The target is a putative restriction endonuclease domain-containing protein from the Bacteroidota/Chlorobiota group, and the binder is a nanobody; residues are numbered sequentially along each chain as shown.

Target sequence: MELEFPVVLKKLEVMTDDEFFAFCQANDSLELERDKNGNIVIVSPTGSKTGLRNVTLVGELYAWNKYHEFGYVFDSSTGFKLPNGATRSPDVAWIQKDRWEAIPEEQQEKFAPLCPDFVIELRSASDDLTYLQNKMEEYRENGCQLGWLIDRKGQQVFVYRPDQPVETIATFTQTLTAEPVLPGFTFDLTLLTR

Starting nanobody: QVQLQESGGGLVQPGGSLRLSCAASGSIDGIELMGWYRQVPGKERELVATIFQSGRAFFADSARGRFTISRGNAKNTVYLQMNNLKPEDTAVYYCWSIYVDEGVFFTWGQGTQVTVSS

Modelled complex:
């Protein structure tokens, strides 16, 4: 029987933040998150093509950020403790410099207690679209200023901004912009068609 | 390519005990967790208990304090000790596992019936 990810382990006892961090370290063959109710969430591992596309996204953002030095870029291996209690690992995250640097170093070495300012979720072949849309709403509700849900299979991008309807970009022939959150950052969607 | 085989189900009086066993075979080195779901006919399966490769175990509220989960010496067998059984514990109990074998997979056993009758 094939498993459909994510697997949510509902109605089990809830761990503290320190216990959950240690638990993730002890079970490092699994990709683990925690929802707002404290349920352990086991997410799908990344396939080779998804890894290539993730690196492309991180790389383009890193190049922009290196030039501007406005913040810090994080890849899919990074987890964040959101204000609502969830612990989530977006495929790509960016955090404004002052916000990251205000986090004590001890917390920076664990799941940092903040929601990124910018997140990208890249839908893989195994990902349910509705689940990812709900995850993007969670980021938005927890303070994220810009979110991209990139649905390559559906050839669309959903753009999440505070207090606005979700914008849908229905083609992959254009360049995304990230104003005003990431001034001057652009991403050529055709880079993800390879 | 992990196969699971349950045993130990049966009929028991309220307040009684049963010990369920689940033996894994195949690609057992990749097992990340094993545990138990149960299902009453016409309802969805519900999680009862699970134990991760790390040894950390978790229990549903309905099981906490009455059930324990443990692993055998060879790590390919999981036991569910069920004490102080109640009629509402009557269900088919399924062993389940998540394992890594050129991908991440989820598998079920065939199920074993537990009946608690007054």
């Amino acid at each position: 029987m094939e498993l459909e990810f994510p697997v949510v382990l509902k109605k089990l006892e809830v761990m503290t933040d320190d216990e959950f961090f240690a638990f993730c370290q002890a079970n490092d063959s699994l990709e683990l998150e925690r929802d707002k109710n404290g349920n352990i969430v086991i997410v799908s591992p990344t396939g080779s093509k998804t890894g290539l596309r993730n690196v492309t996204l991180v790389g383009e953002l890193y190049a922009w950020n290196k030039y501007h030095e406005f913040g810090y870029v994080f890849d899919s291996s990074t987890g964040f403790k959101l204000p609502n209690g969830a612990t989530r690992s977006p495929d790509v995250a960016w955090i404004q410099k002052d916000r990251w640097e205000a986090i004590p170093e001890e917390q920076q070495e664990k799941f940092a207690p903040l929601c990124p300012d910018f997140v990208i979720e890249l839908r893989s072949a195994s990902d349910d679209l509705t689940y990812l849309q709900n995850k993007m709403e969670e980021y938005r509700e927890n303070g994220c200023q810009l979110g991209w849900l990139i649905d390559r299979k559906g050839q669309q991008v959903f753009v999440y901004r505070p207090d606005q309807p979700v914008e849908t970009i229905a083609t992959f022939t254009q360049t995304l912009t990230a104003e005003p959150v990431l001034p001057g950052f652009t991403f050529d969607l055709t880079l993800l068609t390879r | 390519q992990v196969q699971l085989q349950e045993s130990g189900g049966g009929l028991v009086q309220p307040g009684g005990s049963l010990r369920l066993s689940c033996a894994a075979s195949g690609s057992i080195d990749g097992i990340e967790l094993m545990g138990w779901y149960r299902q009453v006919p016409g309802k969805e399966r519900e999680l009862v208990a699970t134990i991760f490769q790390s040894g950390r175990a978790f229990f549903a509220d309905s099981a906490r304090g009455r059930f324990t989960i443990s692993r055998g010496n060879a790590k390919n067998t999981v036991y569910l000790q069920m004490n102080n059984l109640k009629p509402e514990d009557t269900a088919v109990y399924y062993c389940w596992s998540i394992y890594v074998d050129e991908g991440v997979f989820f598998t079920w056993g065939q199920g074993t019936q537990v009946t608690v009758s007054s």

The structures and binding effects described here are computed, not measured, and should not be read as experimental findings.

The first mutant carries F106E, in CDR3, and it is a better predicted binder than the starting design. F106 lies against the target's L3. E106 keeps that contact and adds a backbone-to-backbone hydrogen bond with the target's M1, while the neighbouring V104 gains a similar bond with L3 and F105 comes to rest on M1. A plausible reading is that this edge of the interface relies on backbone pairing more than on an aromatic ring, so a charged side chain costs little here. F106E is carried forward.

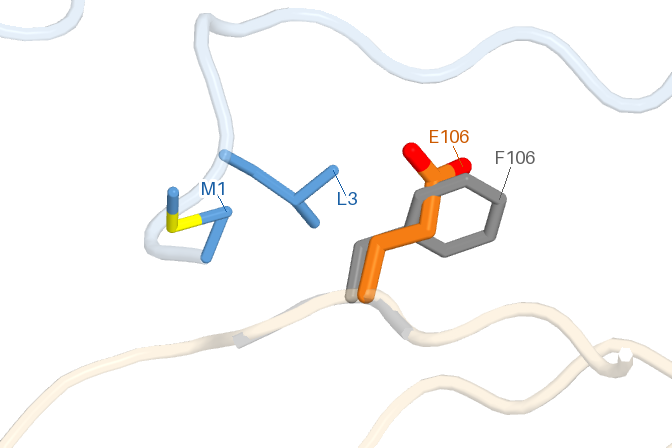
Close-up of F106E, with the old side chain in gray, the new one in orange and the target's M1 and L3 in blue. Here and below, any dashes link polar atoms that lie close in one sampled model; some don't hold up in repeat predictions, and the text doesn't count them.

The next mutant, F52T/F58S, changes two CDR2 residues and is predicted to bind far worse than the best design so far. F52 sits among the target's L9, F23, N27 and L30, and F58 covers L12, E13, M15, F23 and I40. T52 reaches only F23 and A26, and S58 keeps only L12. S54 of the binder also loses its contact with A26 and its hydrogen bond to N27. The likely cause is the loss of two large greasy side chains from a largely greasy surface, though the pair can't be separated. The mutant is set aside.

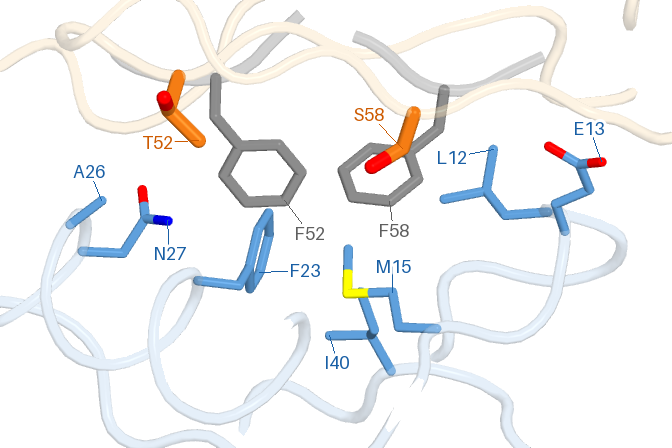
Close-up of F52T and F58S, with the target's L12, E13, M15, F23, A26, N27 and I40.

L33A/F58H pairs a CDR1 mutation with one in CDR2, and the modelled interface deteriorates sharply. L33 has only marginal contact with the target's L30 and I42, and A33 has none that lasts. H58 still touches L12, M15, F23 and I40, losing only E13 from the set F58 covers. The contact changes look too modest for so large a drop; less greasy bulk at both positions may contribute, but neither mutation can be blamed alone. The best design so far stays as it was.

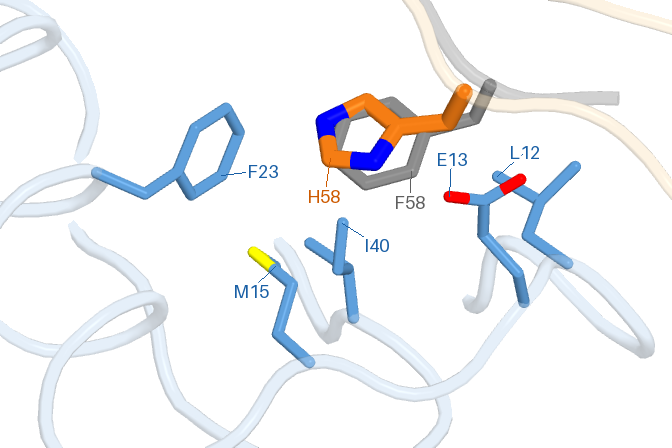
Close-up of F58H, with the target's L12, E13, M15, F23 and I40.

A57T, also in CDR2, is predicted to bind about as well as the best design so far. A57 has no steady contact with the target, and T57 manages only a fleeting approach to the target's E13. With so little interface at this position, a slightly larger polar side chain probably has nothing to gain or lose. The mutation is not kept.

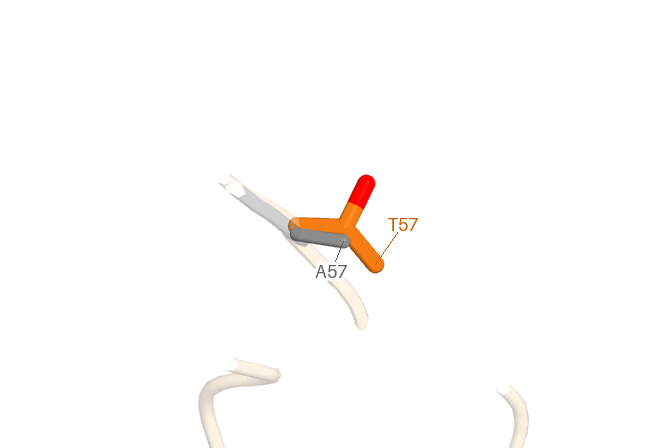
Close-up of A57T, with no target residue close enough to be drawn.

E32D/F58L/G103Y touches all three CDRs, and the modelled interface improves. In CDR1, D32 stays against the target's L30 just as E32 does. In CDR2, L58 holds L12, E13, M15 and F23 but gives up I40. The clearest new contact is in CDR3, where G103 only grazes E2, while Y103 rests on both E2 and S126. Elsewhere V100 of the binder gains F5 and L30, whereas R56 loses M15 and V104 loses P45. The added aromatic surface of Y103 may well help, but the three mutations arrive together and the credit can't be divided. All three are carried forward.

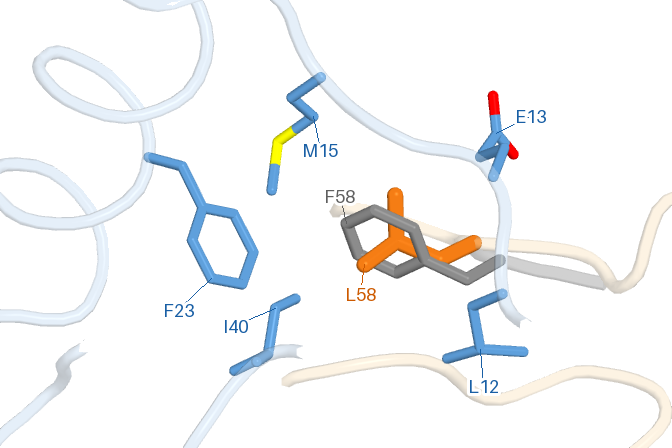
Close-up of F58L, with the target's L12, E13, M15, F23 and I40.

V104A/F105I trims two neighbours in CDR3 and gives a better predicted binder again. V104 lies against the target's L3, F5 and V7 and pairs with L3 through its backbone. A104 keeps the backbone bond and the F5 contact but lets go of the rest. I105 stays on E2, as F105 does. Meanwhile the binder's L33 gains L9 and I42, and Y103 gains E4. The smaller side chains may let the loop settle so that its neighbours sit closer, but that is only an inference, and the two mutations aren't tested apart. Both join the best design so far.

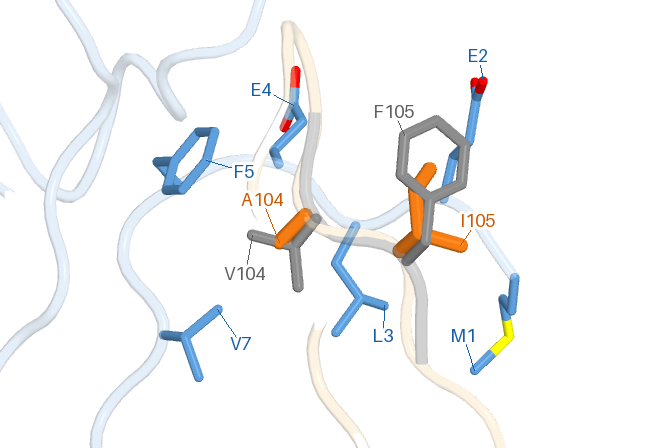
Close-up of V104A and F105I, with the target's M1, E2, L3, E4, F5 and V7.

F59Y, in CDR2, leaves predicted binding essentially unchanged. F59 meets the target's E13 through its backbone, and Y59 makes the same hydrogen bonds. Since the side chain takes no visible part, adding a hydroxyl to the ring would be expected to matter little. The best design so far keeps F59.

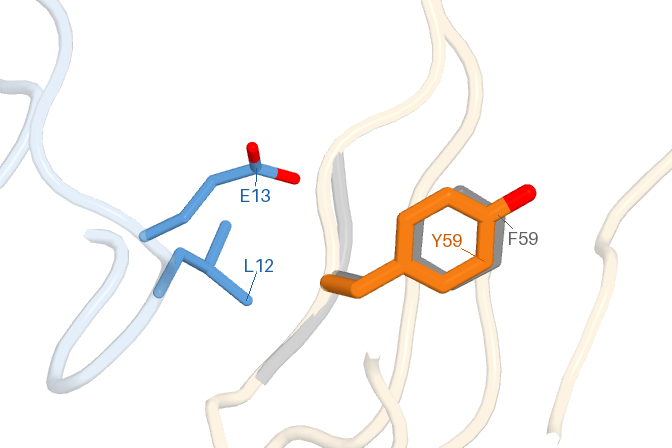
Close-up of F59Y, with the target's L12 and E13.

F52I/Y103K combines a CDR2 mutation with one in CDR3 and is predicted to bind worse. F52 spans the target's L9, F23, N27 and L30; I52 holds F23 and N27, picks up A26, and loses L9 and L30. Y103 touches E2, E4 and S126, whereas K103 is left with E2 alone, to which it forms a salt bridge. L33 also drops L9 and I42, and S54 loses its hydrogen bond to N27. One opposite-charge pair apparently doesn't make up for the aromatic surface given away at two positions. Neither mutation is kept.

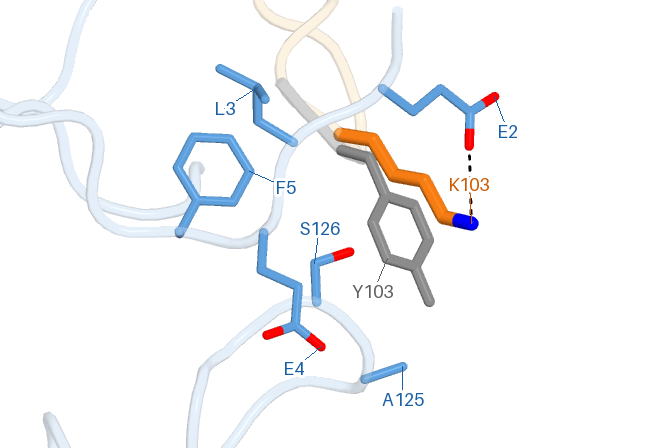
Close-up of Y103K, with the target's E2, L3, E4, F5, A125 and S126.

R56V/Y103I/E106W, one mutation in CDR2 and two in CDR3, is a far poorer predicted binder. V56 stays on the target's F23, as R56 does. I103 keeps E2 but loses E4 and S126. W106 retains both the backbone bond with M1 and the contact with L3 that E106 makes. Beyond the mutated positions, L58 loses F23 and I105 loses E2. The smaller reach of I103 is a reasonable part of the explanation, yet the contacts don't show which mutation does most of the harm. The best design so far is unchanged.

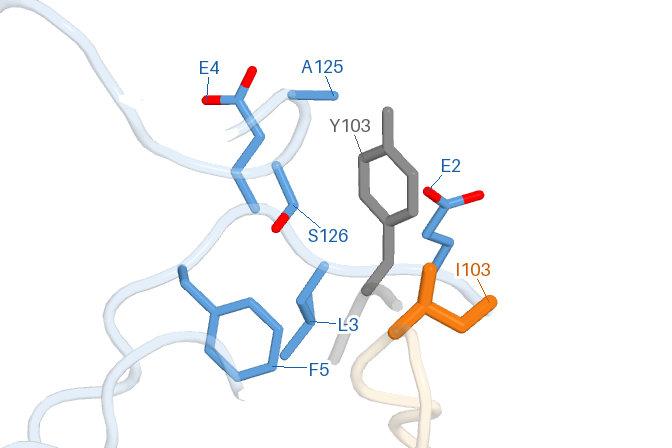
Close-up of Y103I, with the target's E2, L3, E4, F5, A125 and S126.

D101M, in CDR3, performs about the same as the best design so far in the model. D101 skims the target's F5 and P45, and M101 does likewise. Y103 gains a hydrogen bond from its side chain to the backbone of A125, without a visible benefit to predicted binding. Contact at 101 is probably too slight for the swap from charged to greasy to register. D101 stays.

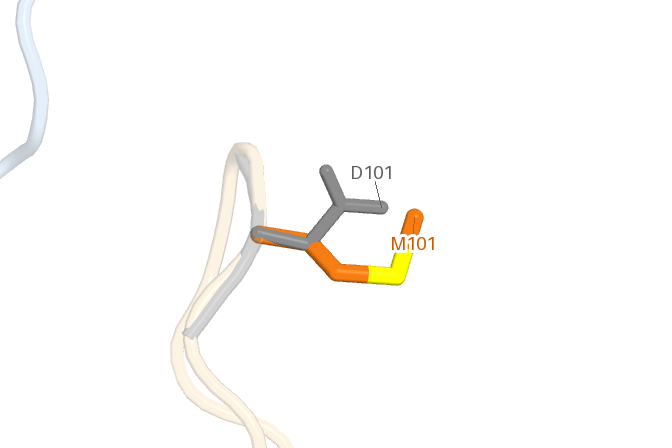
Close-up of D101M, with no target residue close enough to be drawn.

F52H/E106F changes one residue in CDR2 and one in CDR3, and the modelled interface deteriorates greatly. F52 covers L9, F23, N27 and L30 of the target, but H52 is left with N27 alone, to which it hydrogen-bonds. F106 keeps everything E106 has, namely the backbone bond with M1 and the contact with L3. L33 again loses L9 and I42. The contacts point towards position 52, where a smaller, more polar ring gives up greasy surface, though a cost from F106 can't be excluded. Neither mutation is adopted.

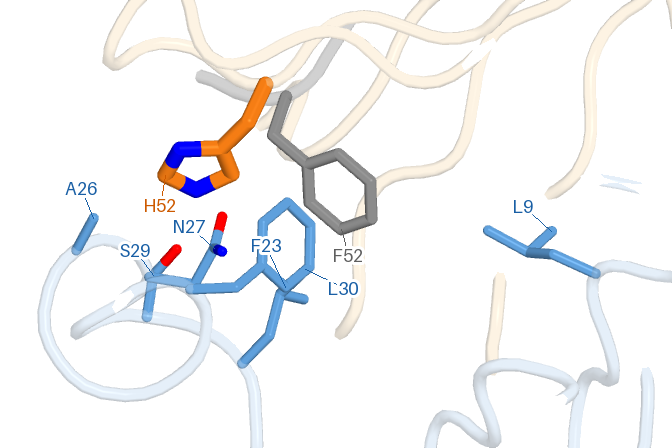
Close-up of F52H, with the target's L9, F23, A26, N27, S29 and L30.

D101Y/E102T/A104W, all in CDR3, is predicted to bind worse. Y101 trades its glancing contacts with F5 and P45 for one with S29. E102 hydrogen-bonds to the target's S126 through its backbone, and T102 has no steady contact at all. W104 keeps the backbone bond with L3 and the contact with F5, and adds P45. Yet L33 loses L9 and I42, and Y103 loses E4. The bulk of W104 may disturb its neighbours, but the three mutations can't be told apart. The best design so far stands.

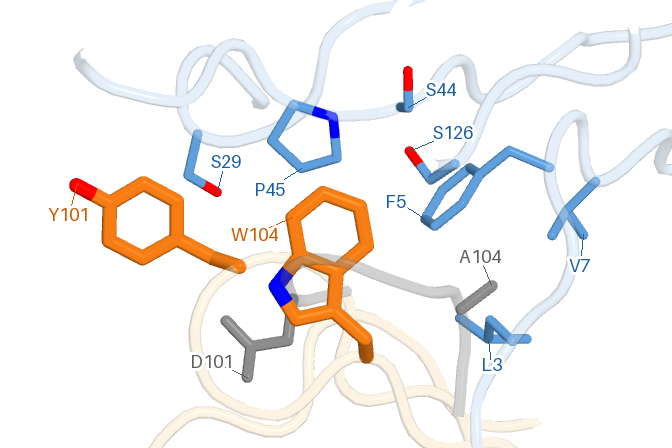
Close-up of D101Y and A104W, with the target's L3, F5, V7, S29, S44, P45 and S126.

L58R/E102N, in CDR2 and CDR3, comes out level with the best design so far. L58 covers L12, E13, M15 and F23. R58 still lies along L12, M15 and F23, and its side chain hydrogen-bonds to the backbone of E13. N102 keeps the backbone bond to S126. F59, however, loses one of its backbone bonds to E13. The long arginine can probably cover greasy neighbours with its carbon chain, which would offset its charge. The mutations are not carried forward.

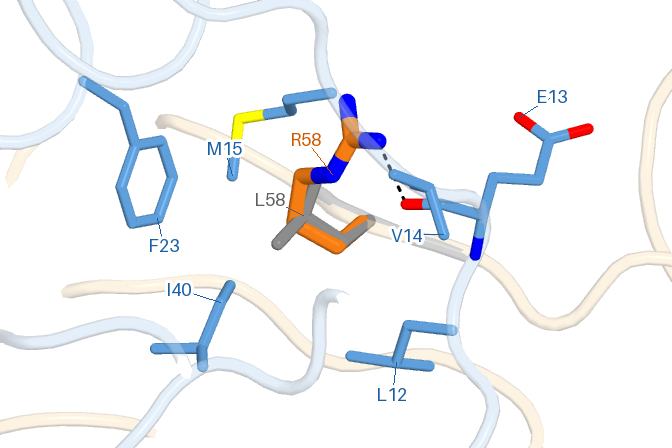
Close-up of L58R, with the target's L12, E13, V14, M15, F23 and I40.

R56Y, in CDR2, makes no real difference to predicted binding. R56 rests on the target's F23, and Y56 does the same. Both side chains are large enough to cover that ring, which may be why the exchange is neutral. R56 remains in place.

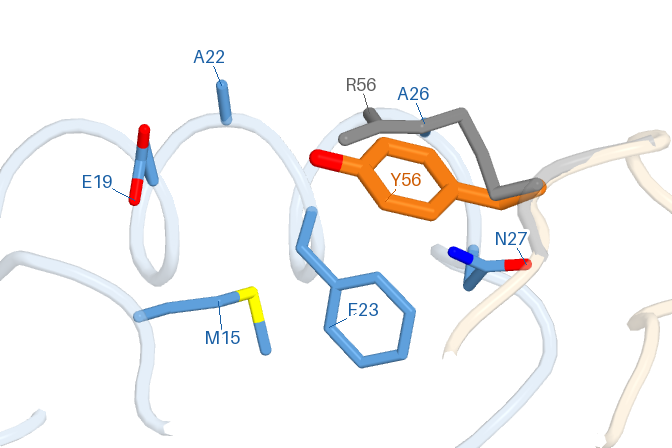
Close-up of R56Y, with the target's M15, E19, A22, F23, A26 and N27.

R56S/L58W/I98M, two mutations in CDR2 and one in CDR3, is a poorer predicted binder. S56 keeps F23 and gains a hydrogen bond to the target's N27. W58 holds E13, M15 and F23 but loses L12. M98 sits firmly on V7, which I98 only grazes. L33 loses L9. The local gains evidently don't pay for the change as a whole; the broad tryptophan may fit less well than leucine, but the contacts don't settle it. None of the three is kept.

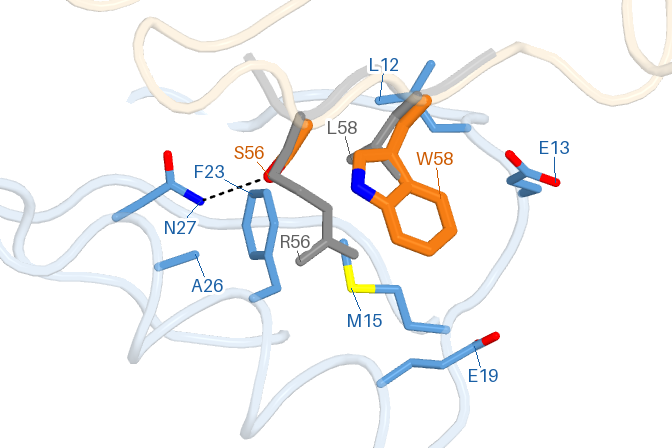
Close-up of R56S and L58W, with the target's L12, E13, M15, E19, F23, A26 and N27.

The overall best is therefore the design carrying E32D, F58L, G103Y, V104A, F105I and F106E, which is predicted to bind far better than the starting nanobody.

Final nanobody: QVQLQESGGGLVQPGGSLRLSCAASGSIDGIDLMGWYRQVPGKERELVATIFQSGRALFADSARGRFTISRGNAKNTVYLQMNNLKPEDTAVYYCWSIYVDEYAIETWGQGTQVTVSS

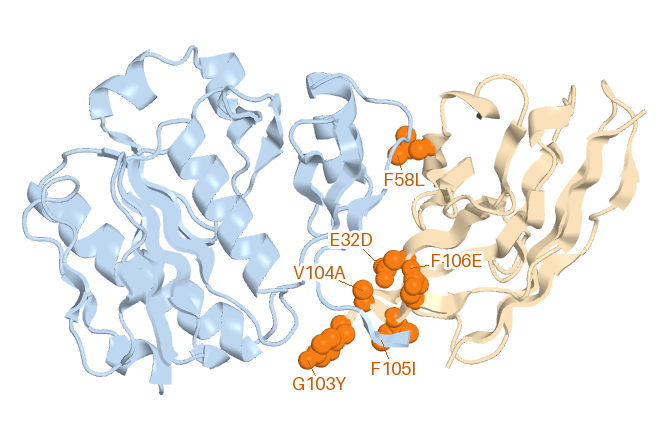
The whole final complex, with the target in pale blue, the binder in pale orange and the side chains that differ from the start as orange spheres.

For this target, the predictions favor a greasy CDR2 set against L9, L12, M15, F23 and L30. Position 52 seems to want a large aromatic: threonine, isoleucine and histidine all appear in poorer mutants and all cover less, though each has a companion mutation. Position 58 suits leucine, and arginine holds level alongside E102N; serine, histidine and tryptophan occur only in losing combinations. Position 56 accepts arginine or tyrosine, while valine and serine are tested only in poorer company.

CDR3 runs along the target's M1 to F5, where backbone bonds from 104 and 106 do much of the holding. The predictions favor tyrosine at 103, a small residue at 104 and glutamate at 106, and they give reason to be wary of lysine or isoleucine at 103 and of tryptophan at 104, always with the doubt that combined mutations bring. The backbone bond from 102 to S126 looks worth keeping. L33, which reaches L9 and I42, is best left greasy, and R64, whose salt bridge with E13 is never tested by mutation, is sensibly left alone. Positions 57, 59 and 101 tolerate the single changes tried, so they offer room for other needs but little predicted gain in binding.